Mutating a nanobody against the glycine cleavage system transcriptional repressor

Target, the repressor from Gammaproteobacteria: MKQSIVISVLGEDSPGLVESLSKLVVAHQGDWVESRMASLAGQFAGILQVDLPIDQVQPFSQALEQADFGLKVIFEAAVTDATQAPMKTYQLELVGQDRPGIIHKLSSVLAQLNVNVDELETEVVEASMSGEHLFKASIRIEVSAADGADAIADALEAIANELIVDIELAES

Starting nanobody: QVQLVESGGGLVQAGGSLRLSCAASGFTVSERRMAWYRQAPGKEREWVAAIRRNSDYTKYADSVKGRFTISRDNAKNTVYLQMNSLKPEDTAVYYCYVVVDNVYWGQGTQVTVSA

Predicted structure:
């Protein structure tokens, strides 16, 4: 009998962290299913789904918490959504002059429209010719298959006008 | 080097028409979202129209919907704003806008609509 769990990790980045995590997963008869992990500002962080025997869950969680990786860990049981309505995935790309409040305004609109954000990547880059700072965001969202894309596109154009940013929405 | 050059502005009577052009260089207009903004004296710059990359999907500010049309000519690497049924409140400097490796504005073209 296997159970699915979700692990989040956070700590100082160093070589071999993924290898060390994977060794511990294998040692407890686990399968590395899906993950999102990154190094950012000297920190390593991520979220990982592991399927492992039920009797290994507690030993694994204890071993991971006591491992000398320098990582803080959090465990949750994986949530299955068997009643979820059909969804379409869209990729939202935003770029413009960096200014306060872009993510807050964007996330507020998406929340009001009940749009789920699957992934969000952001960066601030210095423009090569002017020394201006650009804000970029790449967002994967899920929208009900029945309807929603037009309402989202309309709301995003309003944000683009107000914040003077370029926003694109494309079905994935 | 990315450059946007607007033209086609001028003085026109209310109810008249103008077509603005934005000649682009240093990037391909079909591959970028292109937009027009305008700024009236003493007011903040406001969005007018946009056309999506790799698409003919267009959007308009409520104040110009049904009167203005944004389009592009990929062979000329040029974006247009056809302005019909012009009103005195359309008087502004009109700017073309794109993001490539930076935010780029044209120099602007003056549109003046007399009563």
């Amino acid at each position: 009998m296997k159970q699915s769990i979700v692990i989040s990790v956070l700590g100082e980045d160093s070589p071999g962290l993924v290898e060390s995590l994977s060794k511990l997963v294998v040692a407890h008869q686990g399968d590395w299913v899906e993950s999102r992990m990154a190094s950012l500002a000297g920190q390593f962080a991520g979220i990982l789904q592991v399927d492992l025997p039920i009797d290994q869950v507690q030993p694994f969680s204890q071993a991971l918490e006591q491992a000398d990786f320098g990582l803080k860990v959090i465990f949750e049981a994986a949530v299955t959504d068997a009643t979820q309505a059909p969804m379409k995935t869209y990729q939202l790309e935003l770029v413009g002059q960096d200014r306060p409040g872009i993510i807050h305004k964007l996330s507020s609109v998406l929340a009001q429209l009940n749009v789920n954000v699957d992934e969000l990547e952001t960066e601030v880059v210095e423009a090569s010719m002017s020394g201006e700072h650009l804000f970029k965001a790449s967002i994967r969202i899920e929208v009900s298959a029945a309807d929603g894309a037009d309402a989202i596109a309309d709301a995003l154009e309003a944000i683009a006008n107000e914040l003077i940013v370029d926003i694109e929405l494309a079905e994935s | 080097q990315v450059q946007l050059v607007e033209s086609g502005g001028g003085l026109v009577q209310a109810g008249g028409s103008l077509r603005l052009s934005c000649a682009a260089s240093g990037f391909t207009v079909s591959e970028r979202r292109m937009a027009w903004y305008r700024q009236a004296p003493g007011k903040e710059r406001e969005w007018v129209a946009a056309i999506r990359r790799n698409s003919d999907y267009t959007k308009y500010a409520d104040s110009v919907k049904g009167r203005f049309t944004i389009s592009r000519d990929n062979a000329k690497n040029t974006v247009y704003l056809q302005m019909n049924s012009l009103k005195p409140e359309d008087t502004a400097v009109y700017y073309c806008y794109v993001v490539v490796d930076n935010v780029y504005w044209g120099q602007g073209t003056q549109v003046t609509v007399s009563a």

Residues were numbered sequentially along each chain, without an antibody scheme. The target site comprised a helix bearing Asp154, Glu157 and Asn161, a loop around Met129, and neighboring strands and loops where hydrophobic Val95, Leu134, Ile164 and Val165 lay among acidic Glu132, Asp166 and Glu168. All structures and effects on binding were computed, and none was measured. The starting nanobody could not be placed confidently on the target.

The first candidate had histidine in place of Tyr57 in CDR2 and leucine in place of both Val99 and Val103 in CDR3. It was predicted to bind more weakly than the start. Neither had a reliable pose, so contacts could not explain the difference.

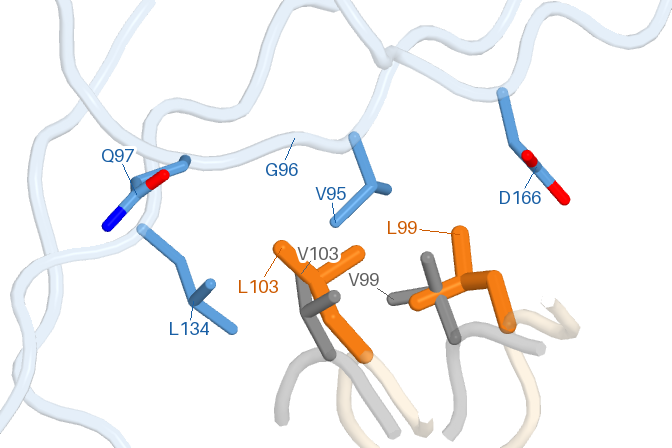
Leucine in place of Val99 and Val103, with old side chains gray, new ones orange, and target residues including Val95, Gln97 and Leu134 blue. In every panel, a dashed line is a polar contact in that particular model; the discussion ignores those that don't recur across predictions.

Lysine in place of Arg53 in CDR2, with isoleucine in place of Val99, was predicted to be harmful. The pose remained uncertain, and the starting sequence was kept.

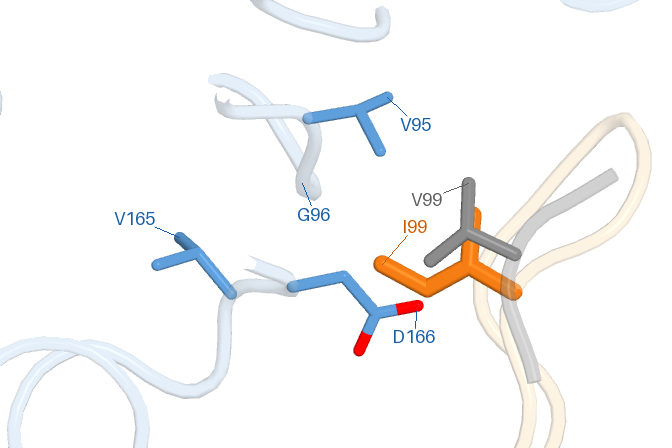
Isoleucine in place of Val99, with target Val95, Gly96, Val165 and Asp166.

With lysine in place of Arg33 in CDR1, tyrosine in place of Lys59 in CDR2 and isoleucine in place of Val99, the modelled interaction got stronger. A credible pose emerged, in which Lys33 formed a salt bridge with target Glu157, hydrogen-bonded to target Asn161 and lay against target Asp166. Tyr59 rested on the same glutamate, and Ile99 met target Val95 and Asp166. An amine suited this acidic patch, though no mutation could be credited alone, and Ile99 had already appeared in a rejected candidate. This became the best design so far.

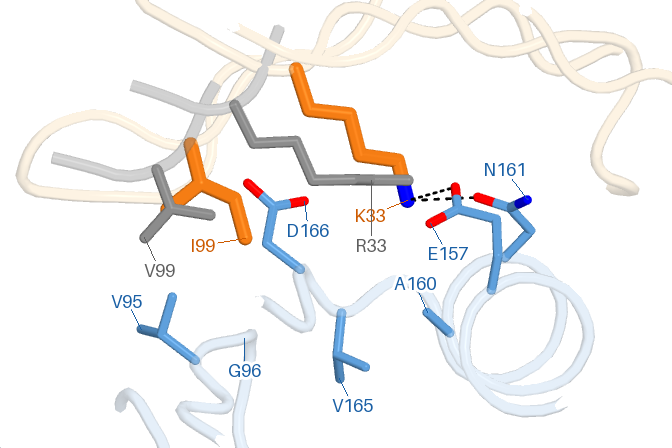
Lysine in place of Arg33 and isoleucine in place of Val99, with target Val95, Glu157, Asn161 and Asp166.

In CDR3, serine in place of Tyr97 and aspartate in place of Asn102 were together predicted to be neutral. Serine gave up the ring's contact with target Ile164. Asp102 stayed against target Ala127 and added hydrogen bonds to target Met129 and Ser130, while binder Asp101 bonded to target Ser128. The polar gains may have offset the hydrophobic loss. Neither mutation was kept.

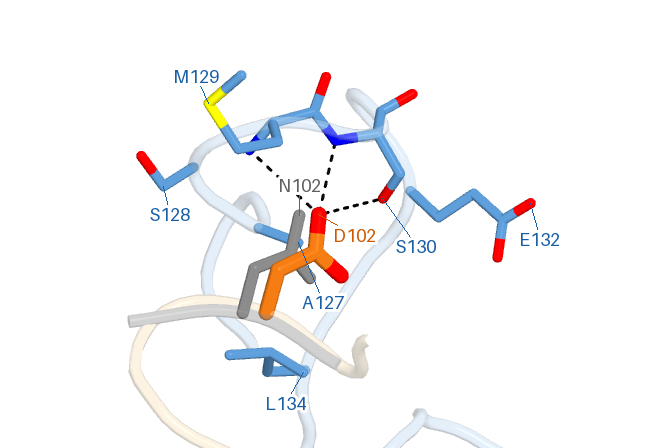
Aspartate in place of Asn102, with target Ala127, Ser128, Met129 and Ser130.

The next candidate carried tryptophan in place of Tyr97, alanine in place of Val100 and threonine in place of Val103, and was predicted to bind more tightly. The larger ring reached target Val165 as well as Ile164, plausibly burying more hydrophobic surface. Where Val103 had leaned on target Gln97, Thr103 made two kinds of hydrogen bond to target Glu132, one through its backbone. Ala100 only grazed target Leu134. Nearby, binder Ile99 traded target Asp166 for Gly96, and binder Asn102 gained a hydrogen bond to target Ser130. All three mutations were carried forward.

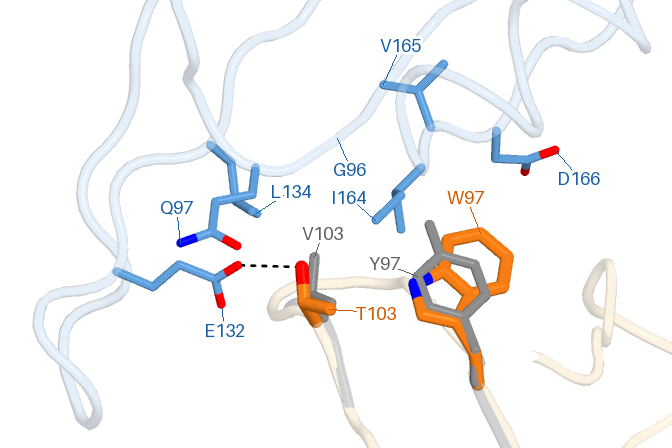
Tryptophan in place of Tyr97 and threonine in place of Val103, with target Gln97, Glu132, Ile164 and Val165.

Glutamate in place of Lys33, tryptophan in place of Tyr59 and valine in place of Ile99 were predicted to be severely deleterious, and were dropped. The model no longer settled on a pose. Repulsion between Glu33 and target Glu157 was a likely contributor, but two packing side chains had also changed.

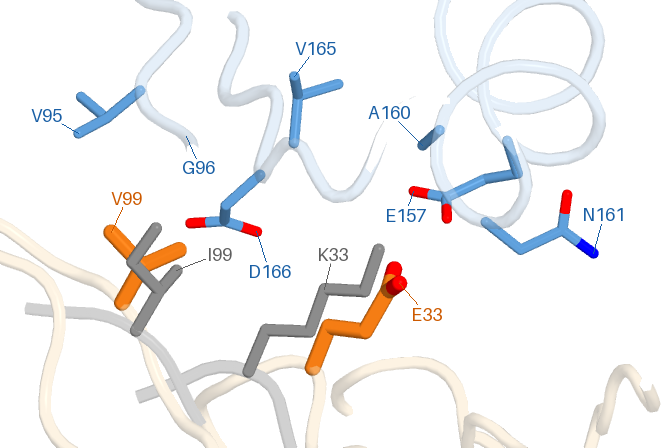
Glutamate in place of Lys33 and valine in place of Ile99, with target Val95, Glu157 and Asp166.

A candidate with asparagine in place of Lys33 and phenylalanine in place of Asn102 was expected to be a much weaker binder. It could not be placed reliably and was set aside. Short, neutral asparagine could not reproduce the salt bridge to target Glu157, nor a phenyl ring the hydrogen bond to target Ser130. Either mutation might have mattered.

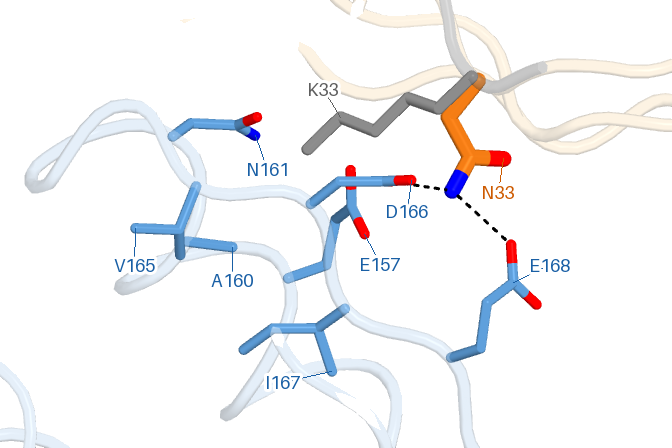
Asparagine in place of Lys33, with target Glu157, Asn161 and Asp166.

With arginine in place of Lys33 and tryptophan in place of Thr103, the modelled interaction got weaker. Arginine retained the bonds to target Glu157 and Asn161, but lost lysine's hydrogen bond to the target Val165 backbone and its contact with target Asp166. Trp103 lay across target Gln97, Glu132 and Leu134 without threonine's hydrogen bonds. A new bond from binder Trp47 to target Asn161 apparently did not compensate, and the best design so far stood.

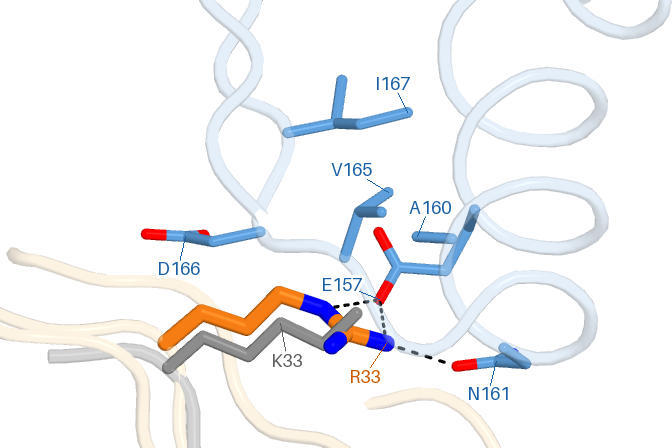
Arginine in place of Lys33, with target Glu157, Asn161, Val165 and Asp166.

Methionine in place of Asp101 and tyrosine in place of Asn102 were predicted to be harmful and were not retained. Binder position 101 made only glancing contact before and after. Tyr102 touched target Ala127 and Met129 but lacked the hydrogen bond to target Ser130. Extra bulk seemed to offer little beside this loop.

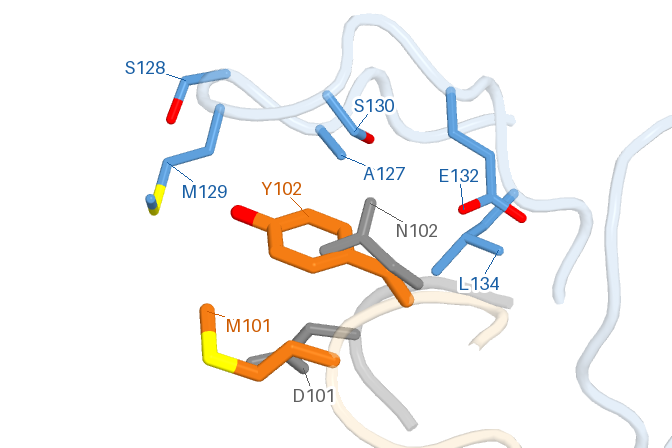
Methionine in place of Asp101 and tyrosine in place of Asn102, with target Ala127, Met129, Ser130 and Leu134.

Another candidate combined arginine in place of Lys33, glycine in place of Asp101 and alanine in place of Thr103. It was predicted to bind far more weakly and was discarded. Arg33 held the salt bridge to target Glu157 but made no hydrogen bond to target Asn161 or Val165. Ala103 lost the bonds to target Glu132, and the binder's contacts with target Gly96 and Ser130 lapsed at positions 99 and 102. The salt bridge alone appeared insufficient once the hydrogen bonds were gone.

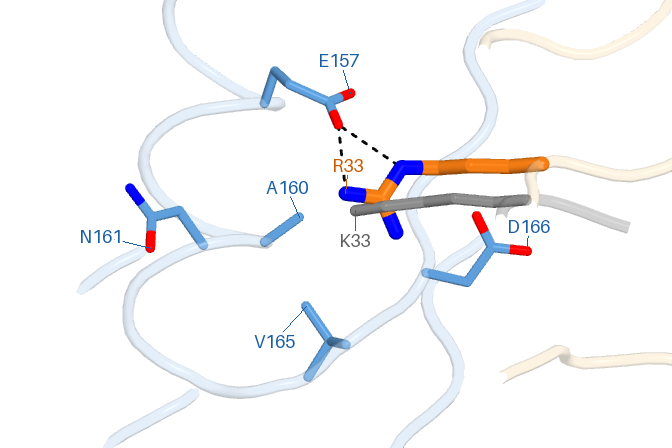
Arginine in place of Lys33, with target Glu157, Ala160, Asn161 and Asp166.

Lysine in place of Tyr57 and glycine in place of Asn102 were predicted to be beneficial. Tyr57 had made no consistent contact, whereas Lys57 formed a salt bridge with target Asp154, engaging a second acid on the helix. Gly102 only brushed the target and gave up the bond to target Ser130, while binder Ile99 lost touch with target Gly96. The new charge pair may have outweighed these losses. Both mutations joined the best design so far.

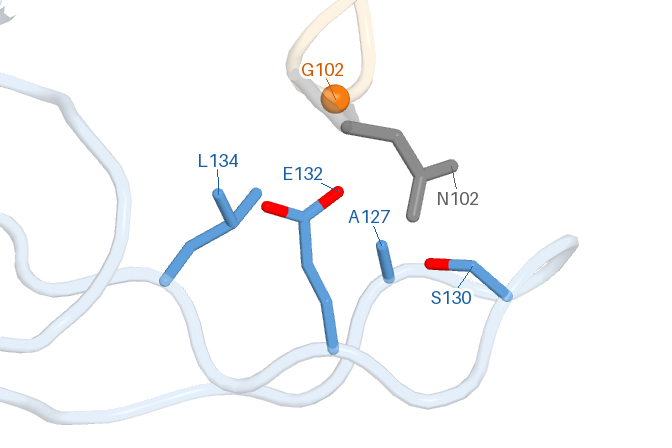
Glycine in place of Asn102, with target Ala127, Ser130, Glu132 and Leu134.

Lysine in place of Arg32 in CDR1 and threonine in place of Ser55 in CDR2 were predicted to be harmless, with no clear gain. Both were conservative changes at positions that did not steadily engage the target, and neither was adopted.

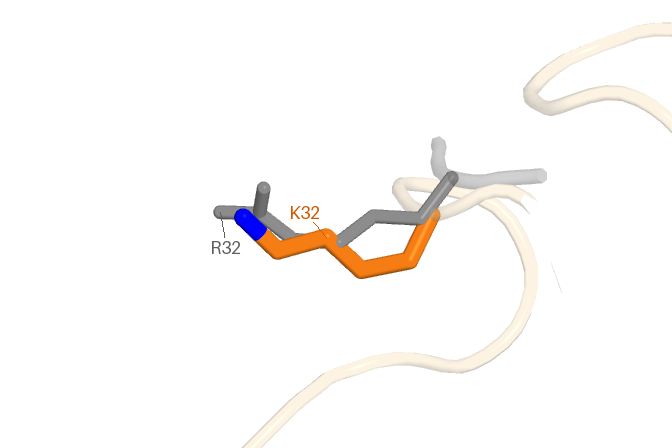
Lysine in place of Arg32, with no target residue near enough to be drawn.

With aspartate in place of Arg53 and glycine in place of Asn54, the nanobody was expected to be a stronger binder. Contacts at those positions did not explain this: Arg53's salt bridge to target Glu168 gave way to two neighboring negative charges, and position 54 had no lasting contact in either form. However, binder Arg52 gained a salt bridge with target Asp166, perhaps because CDR2 rearranged. Both mutations were kept.

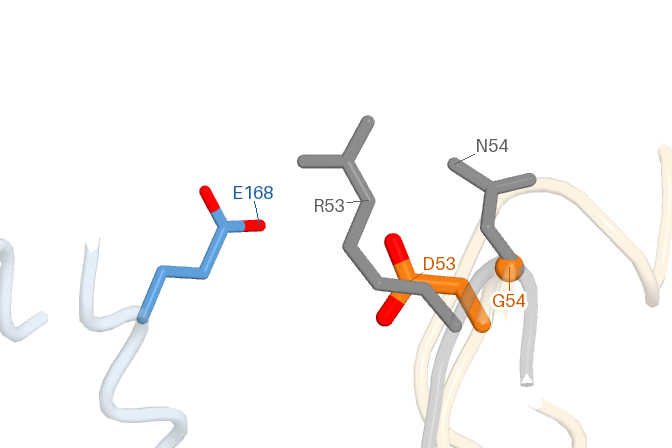
Aspartate in place of Arg53 and glycine in place of Asn54, with target Glu168.

Leucine in place of Ala50 in CDR2, asparagine in place of Asp101 and tyrosine in place of Thr103 made the modelled interaction much weaker. No dependable pose remained, and the candidate was rejected. Ala50 had just reached target Asn161, and Asp101 had rested on target Met129. Leucine may have crowded the helix, or tyrosine may have disrupted the hydrogen bonds to target Glu132.

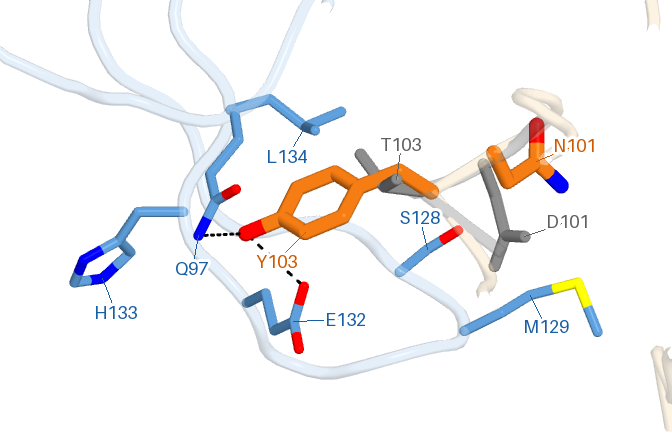
Asparagine in place of Asp101 and tyrosine in place of Thr103, with target Gln97, Met129, Glu132 and Leu134.

Leucine in place of Lys33, with aspartate in place of Tyr104 in CDR3, was predicted to be very harmful. The pose became uncertain, and neither mutation was kept. Tyr104 had only skimmed target Met129, so losing lysine's bonds to target Glu157 and Asn161 seemed the likelier cause, although an added negative charge could also have suited this acidic site poorly.

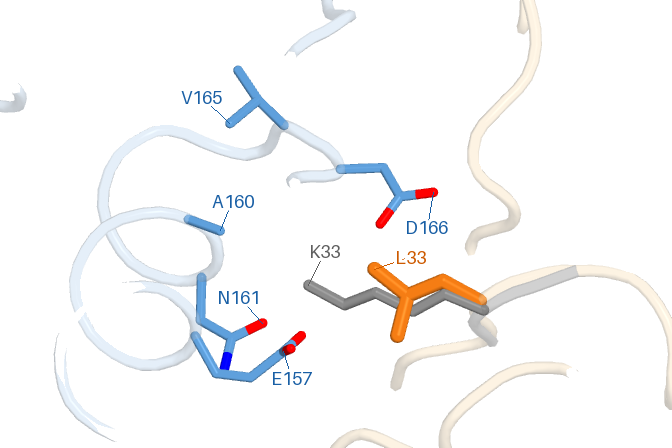
Leucine in place of Lys33, laid onto the earlier design's pose, with target Glu157, Asn161 and Asp166.

The best design overall was the candidate that introduced Asp53 and Gly54: QVQLVESGGGLVQAGGSLRLSCAASGFTVSERKMAWYRQAPGKEREWVAAIRDGSDKTYYADSVKGRFTISRDNAKNTVYLQMNSLKPEDTAVYYCWVIADGTYWGQGTQVTVSA

It also carried Lys33, Lys57, Tyr59, Trp97, Ile99, Ala100, Gly102 and Thr103. It was predicted to bind far more tightly than the start, with moderate confidence in the modelled interface.

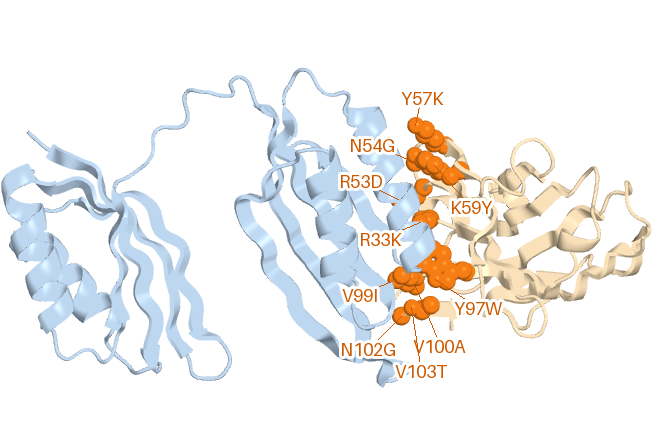
The final complex, with the target pale blue, the binder pale orange and side chains that differ from the start as orange spheres.

The predictions favored positive side chains facing the target's acids: binder Lys33 at target Glu157, binder Lys57 at target Asp154, and binder Arg52 between target Glu157 and Asp166. Binder Tyr59 lay along the same helix and hydrogen-bonded to target Asp154. They also favored hydrophobic cover for target Val95, Ile164 and Val165, supplied by binder Trp97 and Ile99 with framework Tyr37 and Trp105, while framework Trp47 met target Asn161. A small polar threonine at binder position 103 suited target Glu132. Changes to avoid in the binder were replacing Lys33, even with arginine, exchanging Thr103 for alanine or an aromatic residue, and putting an aromatic ring at position 102. Since every candidate combined mutations, each of these preferences remained an inference.